# Mutating a nanobody against a DUF5340 protein

The target is a DUF5340 domain-containing protein from Cyanophyceae.

Target sequence: MEPIPLPSPIHYELILQLLEKQTMTSVGNNQDLRNQVNQLIITLRKAASQQKRLEEACQVSSIVIDHRWSINHLPDKVDCS

Starting nanobody, numbered sequentially rather than by an antibody scheme: QVQLQESGGGLVQPGGSLRLSCAASGFTSSIVAYRWYRQAPGEEREFVAFIGATLPYTNYADSVKGRFTISRDNGKNTLYLQMNSLKPEDTAVYFCVARDFNLRDSWGQGTQVTVSS

The two are predicted to dock like this:
């Protein structure tokens, strides 16, 4: 089976750090917006966990993962994880 | 912009354990992932373990799975590698590596681990 392309775990880190460090600061004391940003953070953390479980299942079946940066990935790009 | 300092290496008998530490300083808020690599004399650097900067996502080389555990304490800006059931083939200089949000790597100077009778 050809390697399965998946996002890099770093994609999740980049989005989460933006939300935690800049978005949350920018919404200030607006509690409703803060709650919505927090829910988005929680959802993304759960998605990252689900991707890890998918990767573990692939490894048990000897399926290789290809962590890609984008669908337009350049062939000479350095390791994306 | 990120500085890394490893410690905890040393001489240990086969079957023994060591815990390596890596202290990060500087622009640590830029870090998105940590890795451990190792290099034995005359060999290329070999991936050992990966951990996300904030996520509990970890990954290991097949040769260390079940024996090594990567972890971090973000409050102390410190990365760890717990090495159990050590074998002579684990003898190497171990490097911690931090990757920033521009995918640039910062390397520590390395710490020597020697497993021999």
């Amino acid at each position: 089976m050809e390697p399965i392309p998946l996002p890099s775990p770093i994609h999740y880190e980049l989005i989460l750090q933006l939300l935690e460090k800049q978005t949350m600061t920018s919404v200030g004391n607006n509690q409703d917006l803060r709650n919505q940003v927090n829910q988005l953070i929680i959802t993304l953390r759960k998605a990252a966990s689900q991707q890890k479980r998918l990767e573990e299942a692939c490894q048990v079946s000897s399926i290789v993962i290809d962590h890609r940066w984008s669908i337009n990935h350049l062939p000479d790009k350095v390791d994306c994880s | 912009q990120v500085q890394l300092q490893e410690s905890g290496g040393g001489l240990v008998q086969p079957g023994g354990s060591l815990r390596l530490s890596c202290a990060a300083s500087g622009f640590t808020s830029s870090i998105v992932a940590y890795r451990w690599y190792r290099q034995a004399p005359g060999e290329e650097r070999e991936f050992v373990a990966f951990i996300g900067a904030t996520l509990p996502y970890t990954n290991y080389a097949d040769s260390v799975k079940g024996r090594f555990t990567i972890s971090r304490d973000n409050g102390k800006n410190t990365l760890y590698l717990q090495m159990n059931s050590l074998k002579p083939e684990d003898t190497a200089v171990y490097f911690c590596v931090a990757r920033d949000f521009n995918l640039r790597d910062s390397w520590g100077q390395g710490t020597q681990v020697t497993v021999s009778s």

Nothing here was measured: every structure and every effect on binding is a computed prediction.

## Round 1: A53R/R99D

With A53R/R99D, predicted binding was far weaker than for the starting design, which remained the baseline. The nanobody's A53, in CDR2, had made a backbone hydrogen bond to target E13. In CDR3, R99 had rested on target I10 and hydrogen-bonded to the backbone of D79 and S81. The mutant could not be placed reliably. An aspartate near target D79 might be repelled, but neither mutation was tested alone.

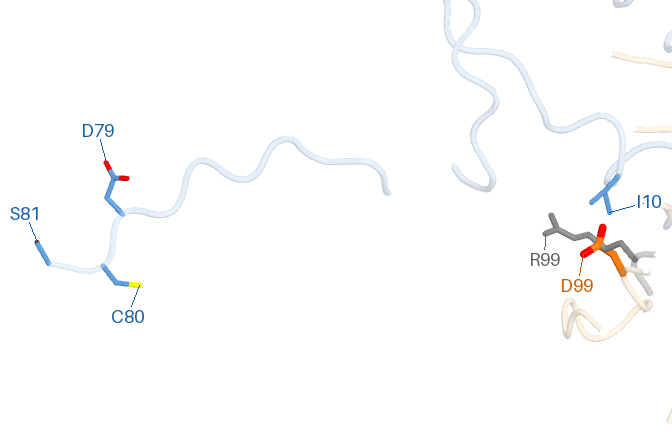
R99D near target I10, D79, C80 and S81, with the old side chain in gray, the new one in orange and target residues in blue. Throughout, dashed lines are the polar contacts of just the one model drawn; the description keeps to bonds found in a majority of the models.

## Round 2: S29T/G52P

S29T/G52P left predicted binding essentially unchanged and was not kept. In CDR1, threonine preserved the backbone hydrogen bond from position 29 to target K21. In CDR2, proline pressed against target E13, which glycine had only grazed, while the nanobody's L55 lost contact with target R45. The gain and loss may have cancelled out.

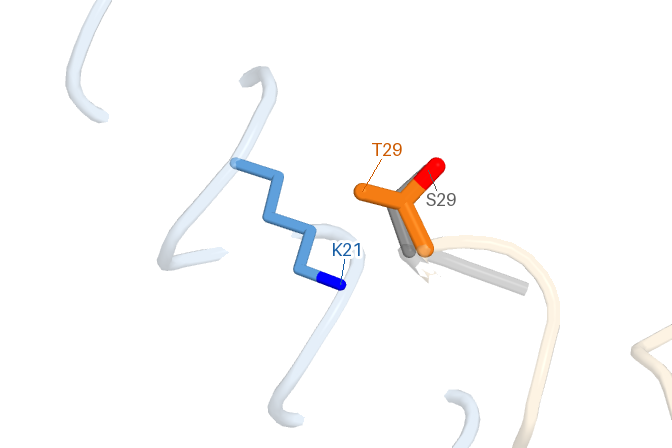
S29T beside target K21.

## Round 3: G52K/Y57F

The CDR2 pair G52K/Y57F ranked far below the baseline. Y57 had lain against target P9, K52 and E55 and hydrogen-bonded to E55. Phenylalanine lacks tyrosine's hydroxyl, and lysine puts a long, charged chain where glycine had none. Either could have been costly, and there was no dependable model of the complex to distinguish them.

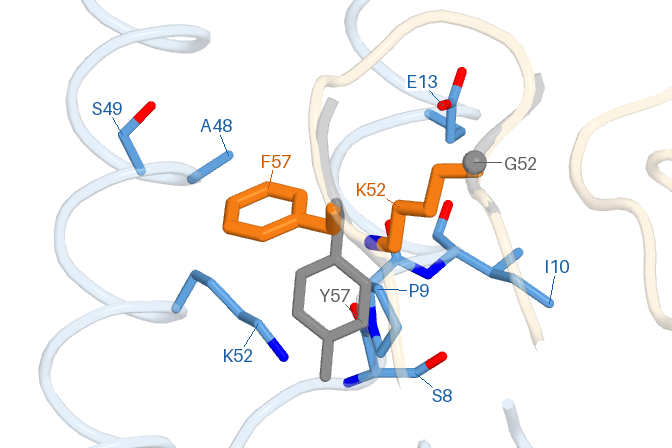
Y57F and G52K laid onto the earlier design's pose, with target residues including P9, I10, E13 and K52.

## Round 4: Y57K

On its own, Y57K greatly reduced predicted binding. No convincing bound arrangement emerged, so the explanation rests on chemistry. Lysine gives up the flat ring that had covered target P9 and brings a positive charge close to target K52. Any attraction to nearby E55 was apparently too little to compensate.

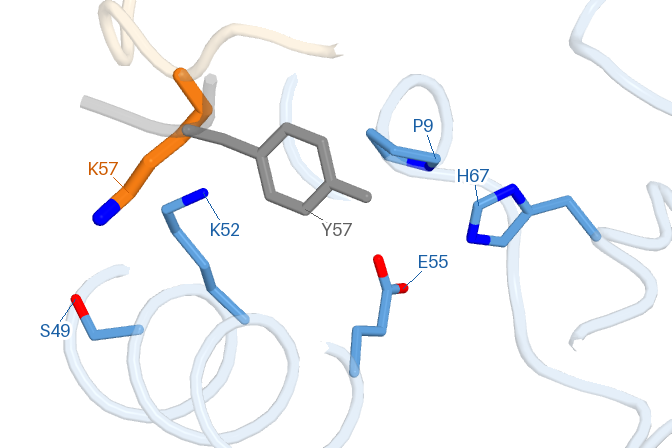
Y57K among target P9, S49, K52, E55 and H67.

## Round 5: L55P/R99M

Predicted binding was much weaker with L55P/R99M. L55, in CDR2, had nestled among the target's helical residues Y12, E13, L16, R45 and A48, with a backbone hydrogen bond to E13. Proline has less reach and no backbone NH to donate, while methionine cannot reproduce R99's hydrogen bonds. Both are plausible causes, though the mutant's position on the target was too uncertain to check.

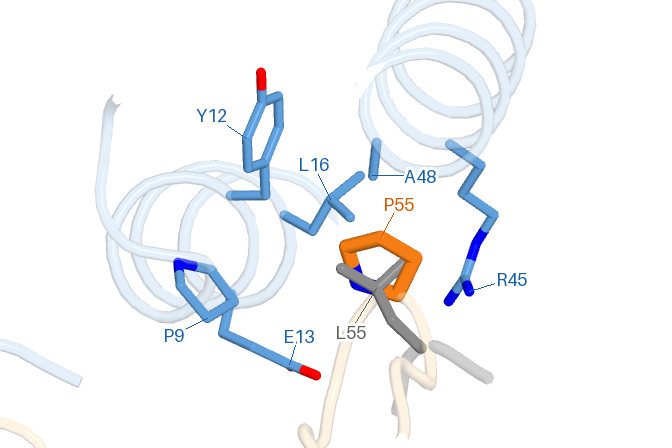
L55P laid onto the earlier design's pose, surrounded by target P9, Y12, E13, L16, R45 and A48.

## Round 6: Y57W

Y57W improved predicted binding and became the new baseline. Tryptophan gave up tyrosine's hydrogen bond to target E55, but it stayed against P9 and K52 and also reached Y12, A48 and Q51. The larger ring probably covered this helical surface more fully. Together with Y57K, this suggests that broad aromatic packing matters more here than the hydrogen bond.

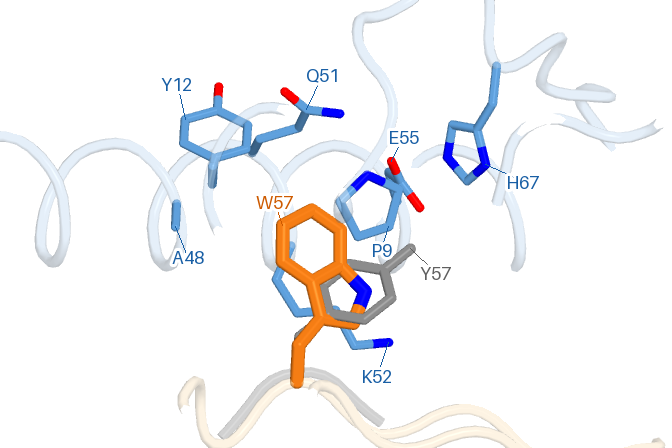
Y57W with target residues including P9, Y12, A48, Q51, K52 and E55.

## Round 7: P56R/L103G

Adding P56R/L103G to the Y57W baseline made predicted binding far weaker. Position 56, in CDR2, had no consistent target contact as either residue. L103, in CDR3, had leaned on target I10 and W69, and glycine lost both. L55 also slipped off target Y12, and a new salt bridge from R99 to target D79 did not rescue the design. Lost hydrophobic packing is a likely cause, although removing the proline may also have loosened CDR2.

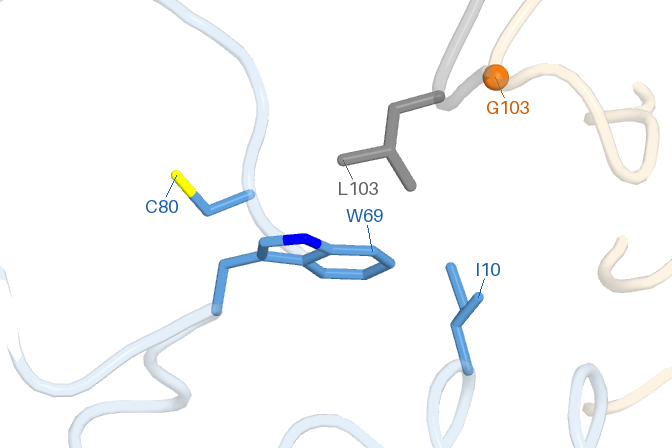
L103G next to target I10, W69 and C80.

## Round 8: R99K

R99K ranked about level with the baseline, so arginine stayed. Lysine still lay against target I10 and hydrogen-bonded to the D79 backbone. The bond to S81 disappeared, as did the contact between the nanobody's L103 and target I10. A long chain with a positive tip seemed to preserve what mattered at this position.

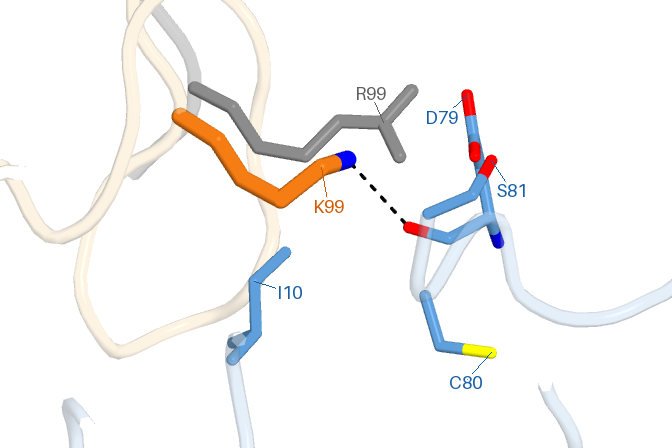
R99K alongside target I10, D79, C80 and S81.

## Round 9: T54S

Predicted binding hardly moved with T54S, and the mutation was left behind. Serine kept this CDR2 position's backbone and side-chain hydrogen bonds to target E13 and added a backbone bond to R45. Elsewhere, S29 gained a backbone bond to target Q17, while L55 lost touch with target Y12. The shared hydroxyl probably counted for more than threonine's methyl group.

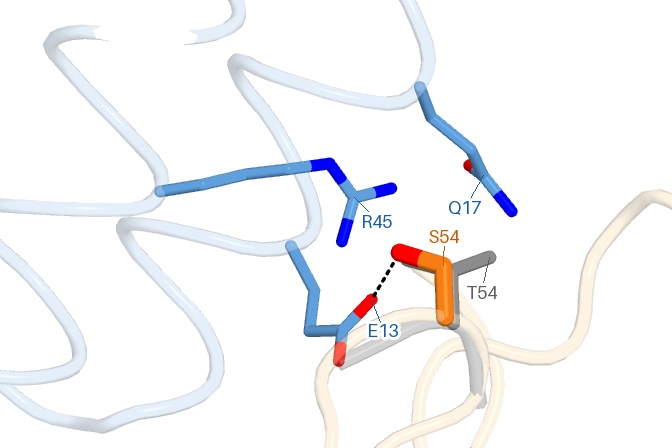
T54S near target E13, Q17 and R45.

## Round 10: R99H

R99H reduced predicted binding and was dropped. Histidine made no lasting contact where arginine had reached target I10, D79 and S81. The nanobody's V32 and L103 also came away from I10, although F50 gained contact with it. Histidine is shorter than arginine or lysine and mostly uncharged, which may explain why it failed to engage the target loop.

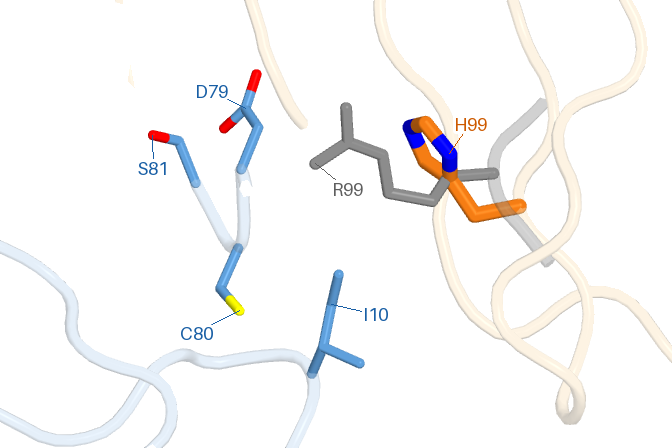
R99H with target I10, D79, C80 and S81.

## Round 11: F101Y

With F101Y, predicted binding was about the same, and the baseline stood. This CDR3 residue only brushed target L14, whether it was phenylalanine or tyrosine. The added hydroxyl found no target partner, as might be expected at the edge of an interface.

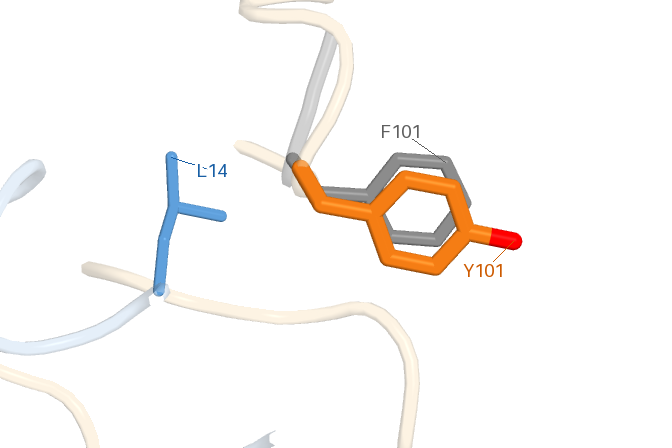
F101Y beside target L14.

## Round 12: I31T

The CDR1 mutation I31T made no appreciable difference to predicted binding and was not adopted. Both residues hydrogen-bonded to target Q17 through the backbone. Such a bond needs no particular side chain, which probably explains why a smaller, more polar one was tolerated.

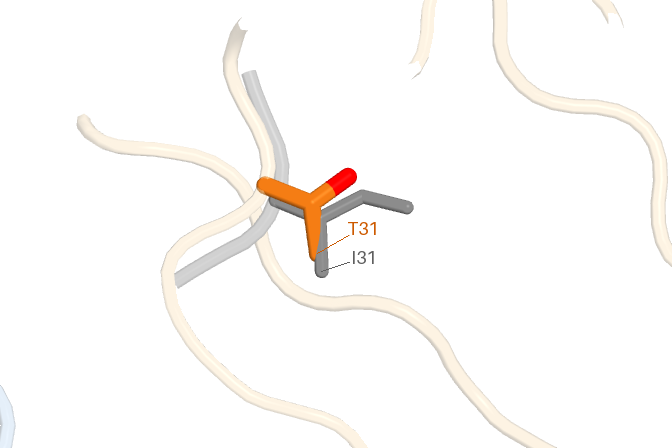
I31T, with no target residue close enough to be drawn.

## Round 13: F50I/R99N

F50I/R99N ranked much lower than the baseline. F50, in CDR2, had sat against target P9 in the starting design, and isoleucine removed its ring. Asparagine can form hydrogen bonds but lacks the length and charge that R99 presented to the target's D79 loop. The prediction settled on no trustworthy complex, and the loss cannot be assigned to either mutation.

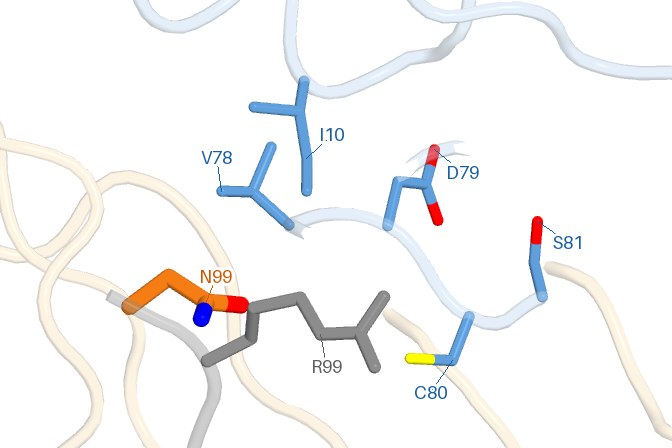
R99N near target I10, V78, D79, C80 and S81.

## Round 14: T54N/L103Y

T54N/L103Y sharply reduced predicted binding. Asparagine replaced the hydroxyl that threonine and serine had both offered to target E13. Tyrosine put a bulky, rigid ring where leucine had fitted against target I10 and W69. Either might disturb the fit, but the modelled complex was too uncertain to reveal new contacts.

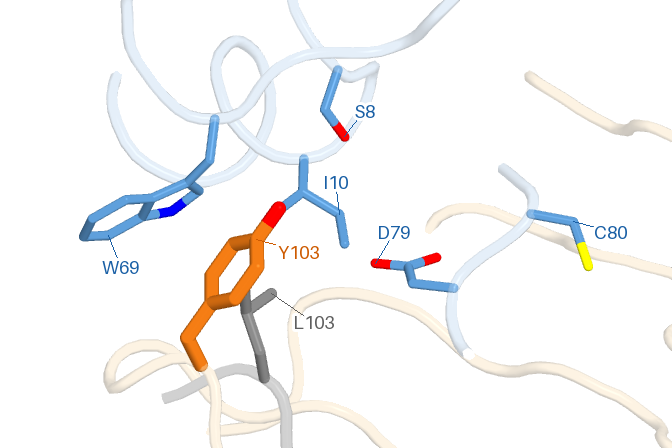
L103Y among target S8, I10, W69, D79 and C80.

## Round 15: G52L/R99K

Predicted binding was far stronger with G52L/R99K, and both mutations joined Y57W in the baseline. Where glycine had only skimmed target E13, leucine packed against P9, I10 and E13. K99 again contacted target I10 and the D79 backbone. Nearby, V32 gained packing with target E13 and T54 with target L16, while A53 lost its hydrogen bond to E13 and L55 its packing there.

Because R99K alone had been neutral, leucine probably drove the gain by filling space that glycine left empty, although it may have cooperated with the lysine.

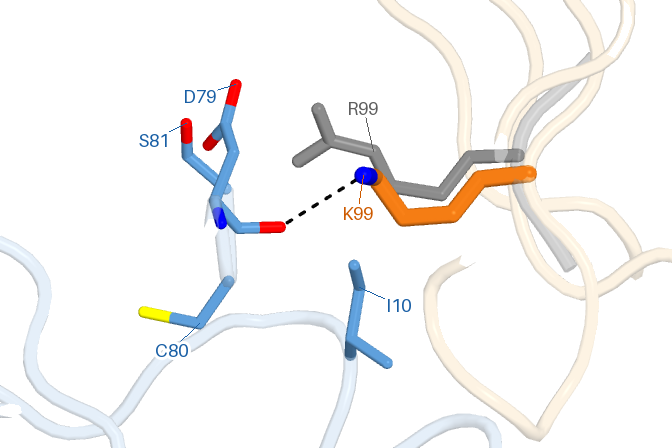
R99K shown with target I10, D79, C80 and S81.

## Round 16: A33S/F50Y

Against the updated baseline, A33S/F50Y ranked lower and was discarded. By now A33, in CDR1, only grazed target I10, and F50 only grazed S81. Their replacements also made glancing contacts, serine with I10 and S81, and tyrosine with P9 and H67. However, L52 lost its packing against target I10 and E13, and T54 shifted its packing from target L16 to E13. One or both new hydroxyls may have unsettled these neighbors.

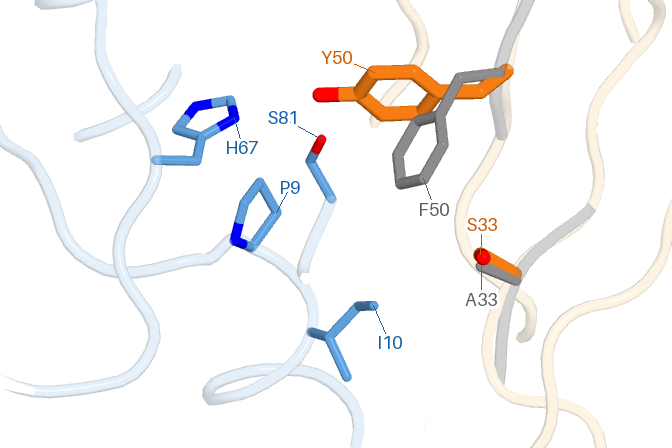
F50Y and A33S near target P9, I10, H67 and S81.

## Round 17: F50L

F50L made predicted binding much weaker. Leucine had no persistent target contact, but losing phenylalanine's faint touch on S81 hardly explains so large an effect. Other contacts disappeared too: V32 with target I10, W57 with target E55, and the backbone hydrogen bond from T58 to target K52. The phenyl ring may therefore support the surrounding binding loops.

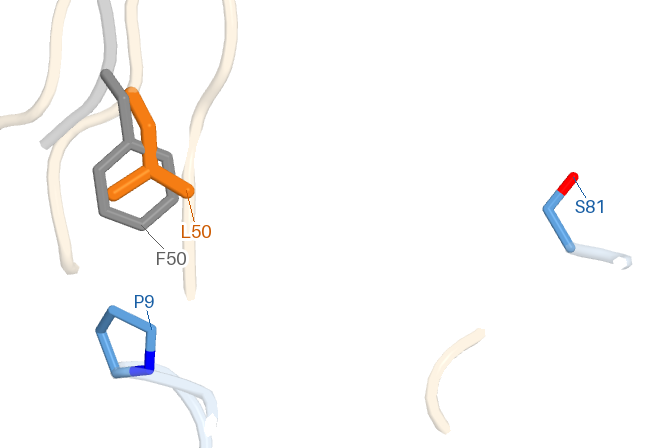
F50L beside target P9 and S81.

## Round 18: S29D/L103K

S29D/L103K ranked roughly even with the baseline and was not carried forward. Aspartate retained the backbone hydrogen bond to target K21. Lysine stayed against target W69, presumably through its hydrocarbon stem, but gave up I10 and V78. L55 also lost target R45 and A48, and W57 lost target Y12. The contacts do not explain why these losses cost so little.

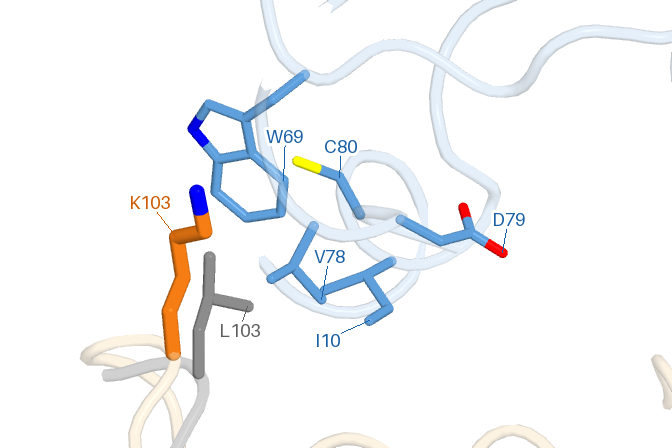
L103K with target I10, W69, V78, D79 and C80.

## The final design

The best design was the round 15 baseline, carrying G52L/Y57W/R99K. Its predicted binding was far stronger than the starting nanobody's, and its interface was modelled with moderate confidence.

Final sequence: QVQLQESGGGLVQPGGSLRLSCAASGFTSSIVAYRWYRQAPGEEREFVAFILATLPWTNYADSVKGRFTISRDNGKNTLYLQMNSLKPEDTAVYFCVAKDFNLRDSWGQGTQVTVSS

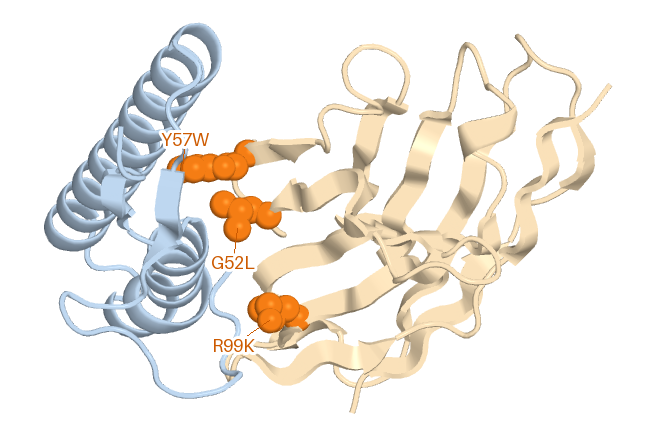
The whole final complex, with the target in pale blue, the nanobody in pale orange and side chains that differ from the start as orange spheres.

## What this target wants from a binder

The predictions favor a CDR2 that covers the target's helices with nonpolar side chains. That means leucine at nanobody position 52, against target P9, I10 and E13, and tryptophan at 57, across P9, Y12, A48, Q51, K52 and E55. Between them, the best design kept L55 for packing and a small hydroxyl residue at 54 to bond with target E13, a role threonine and serine filled equally well.

In CDR3, the predictions favor lysine or arginine at 99, long enough to lie on target I10 and reach the D79 backbone. At 103, leucine or lysine maintained contact with target W69. Position 50 appears to need phenylalanine despite its slight direct contact. Positions 29 and 31, which bond through the backbone, and peripheral 101 tolerated the substitutions tried.

The clearest things to avoid are lysine at 57, histidine at 99 and leucine at 50, each of which weakened predicted binding alone. Lysine at 52, asparagine at 54, proline at 55, other uncharged or acidic residues at 99, and glycine or tyrosine at 103 are also suspect, although each was seen only alongside another mutation.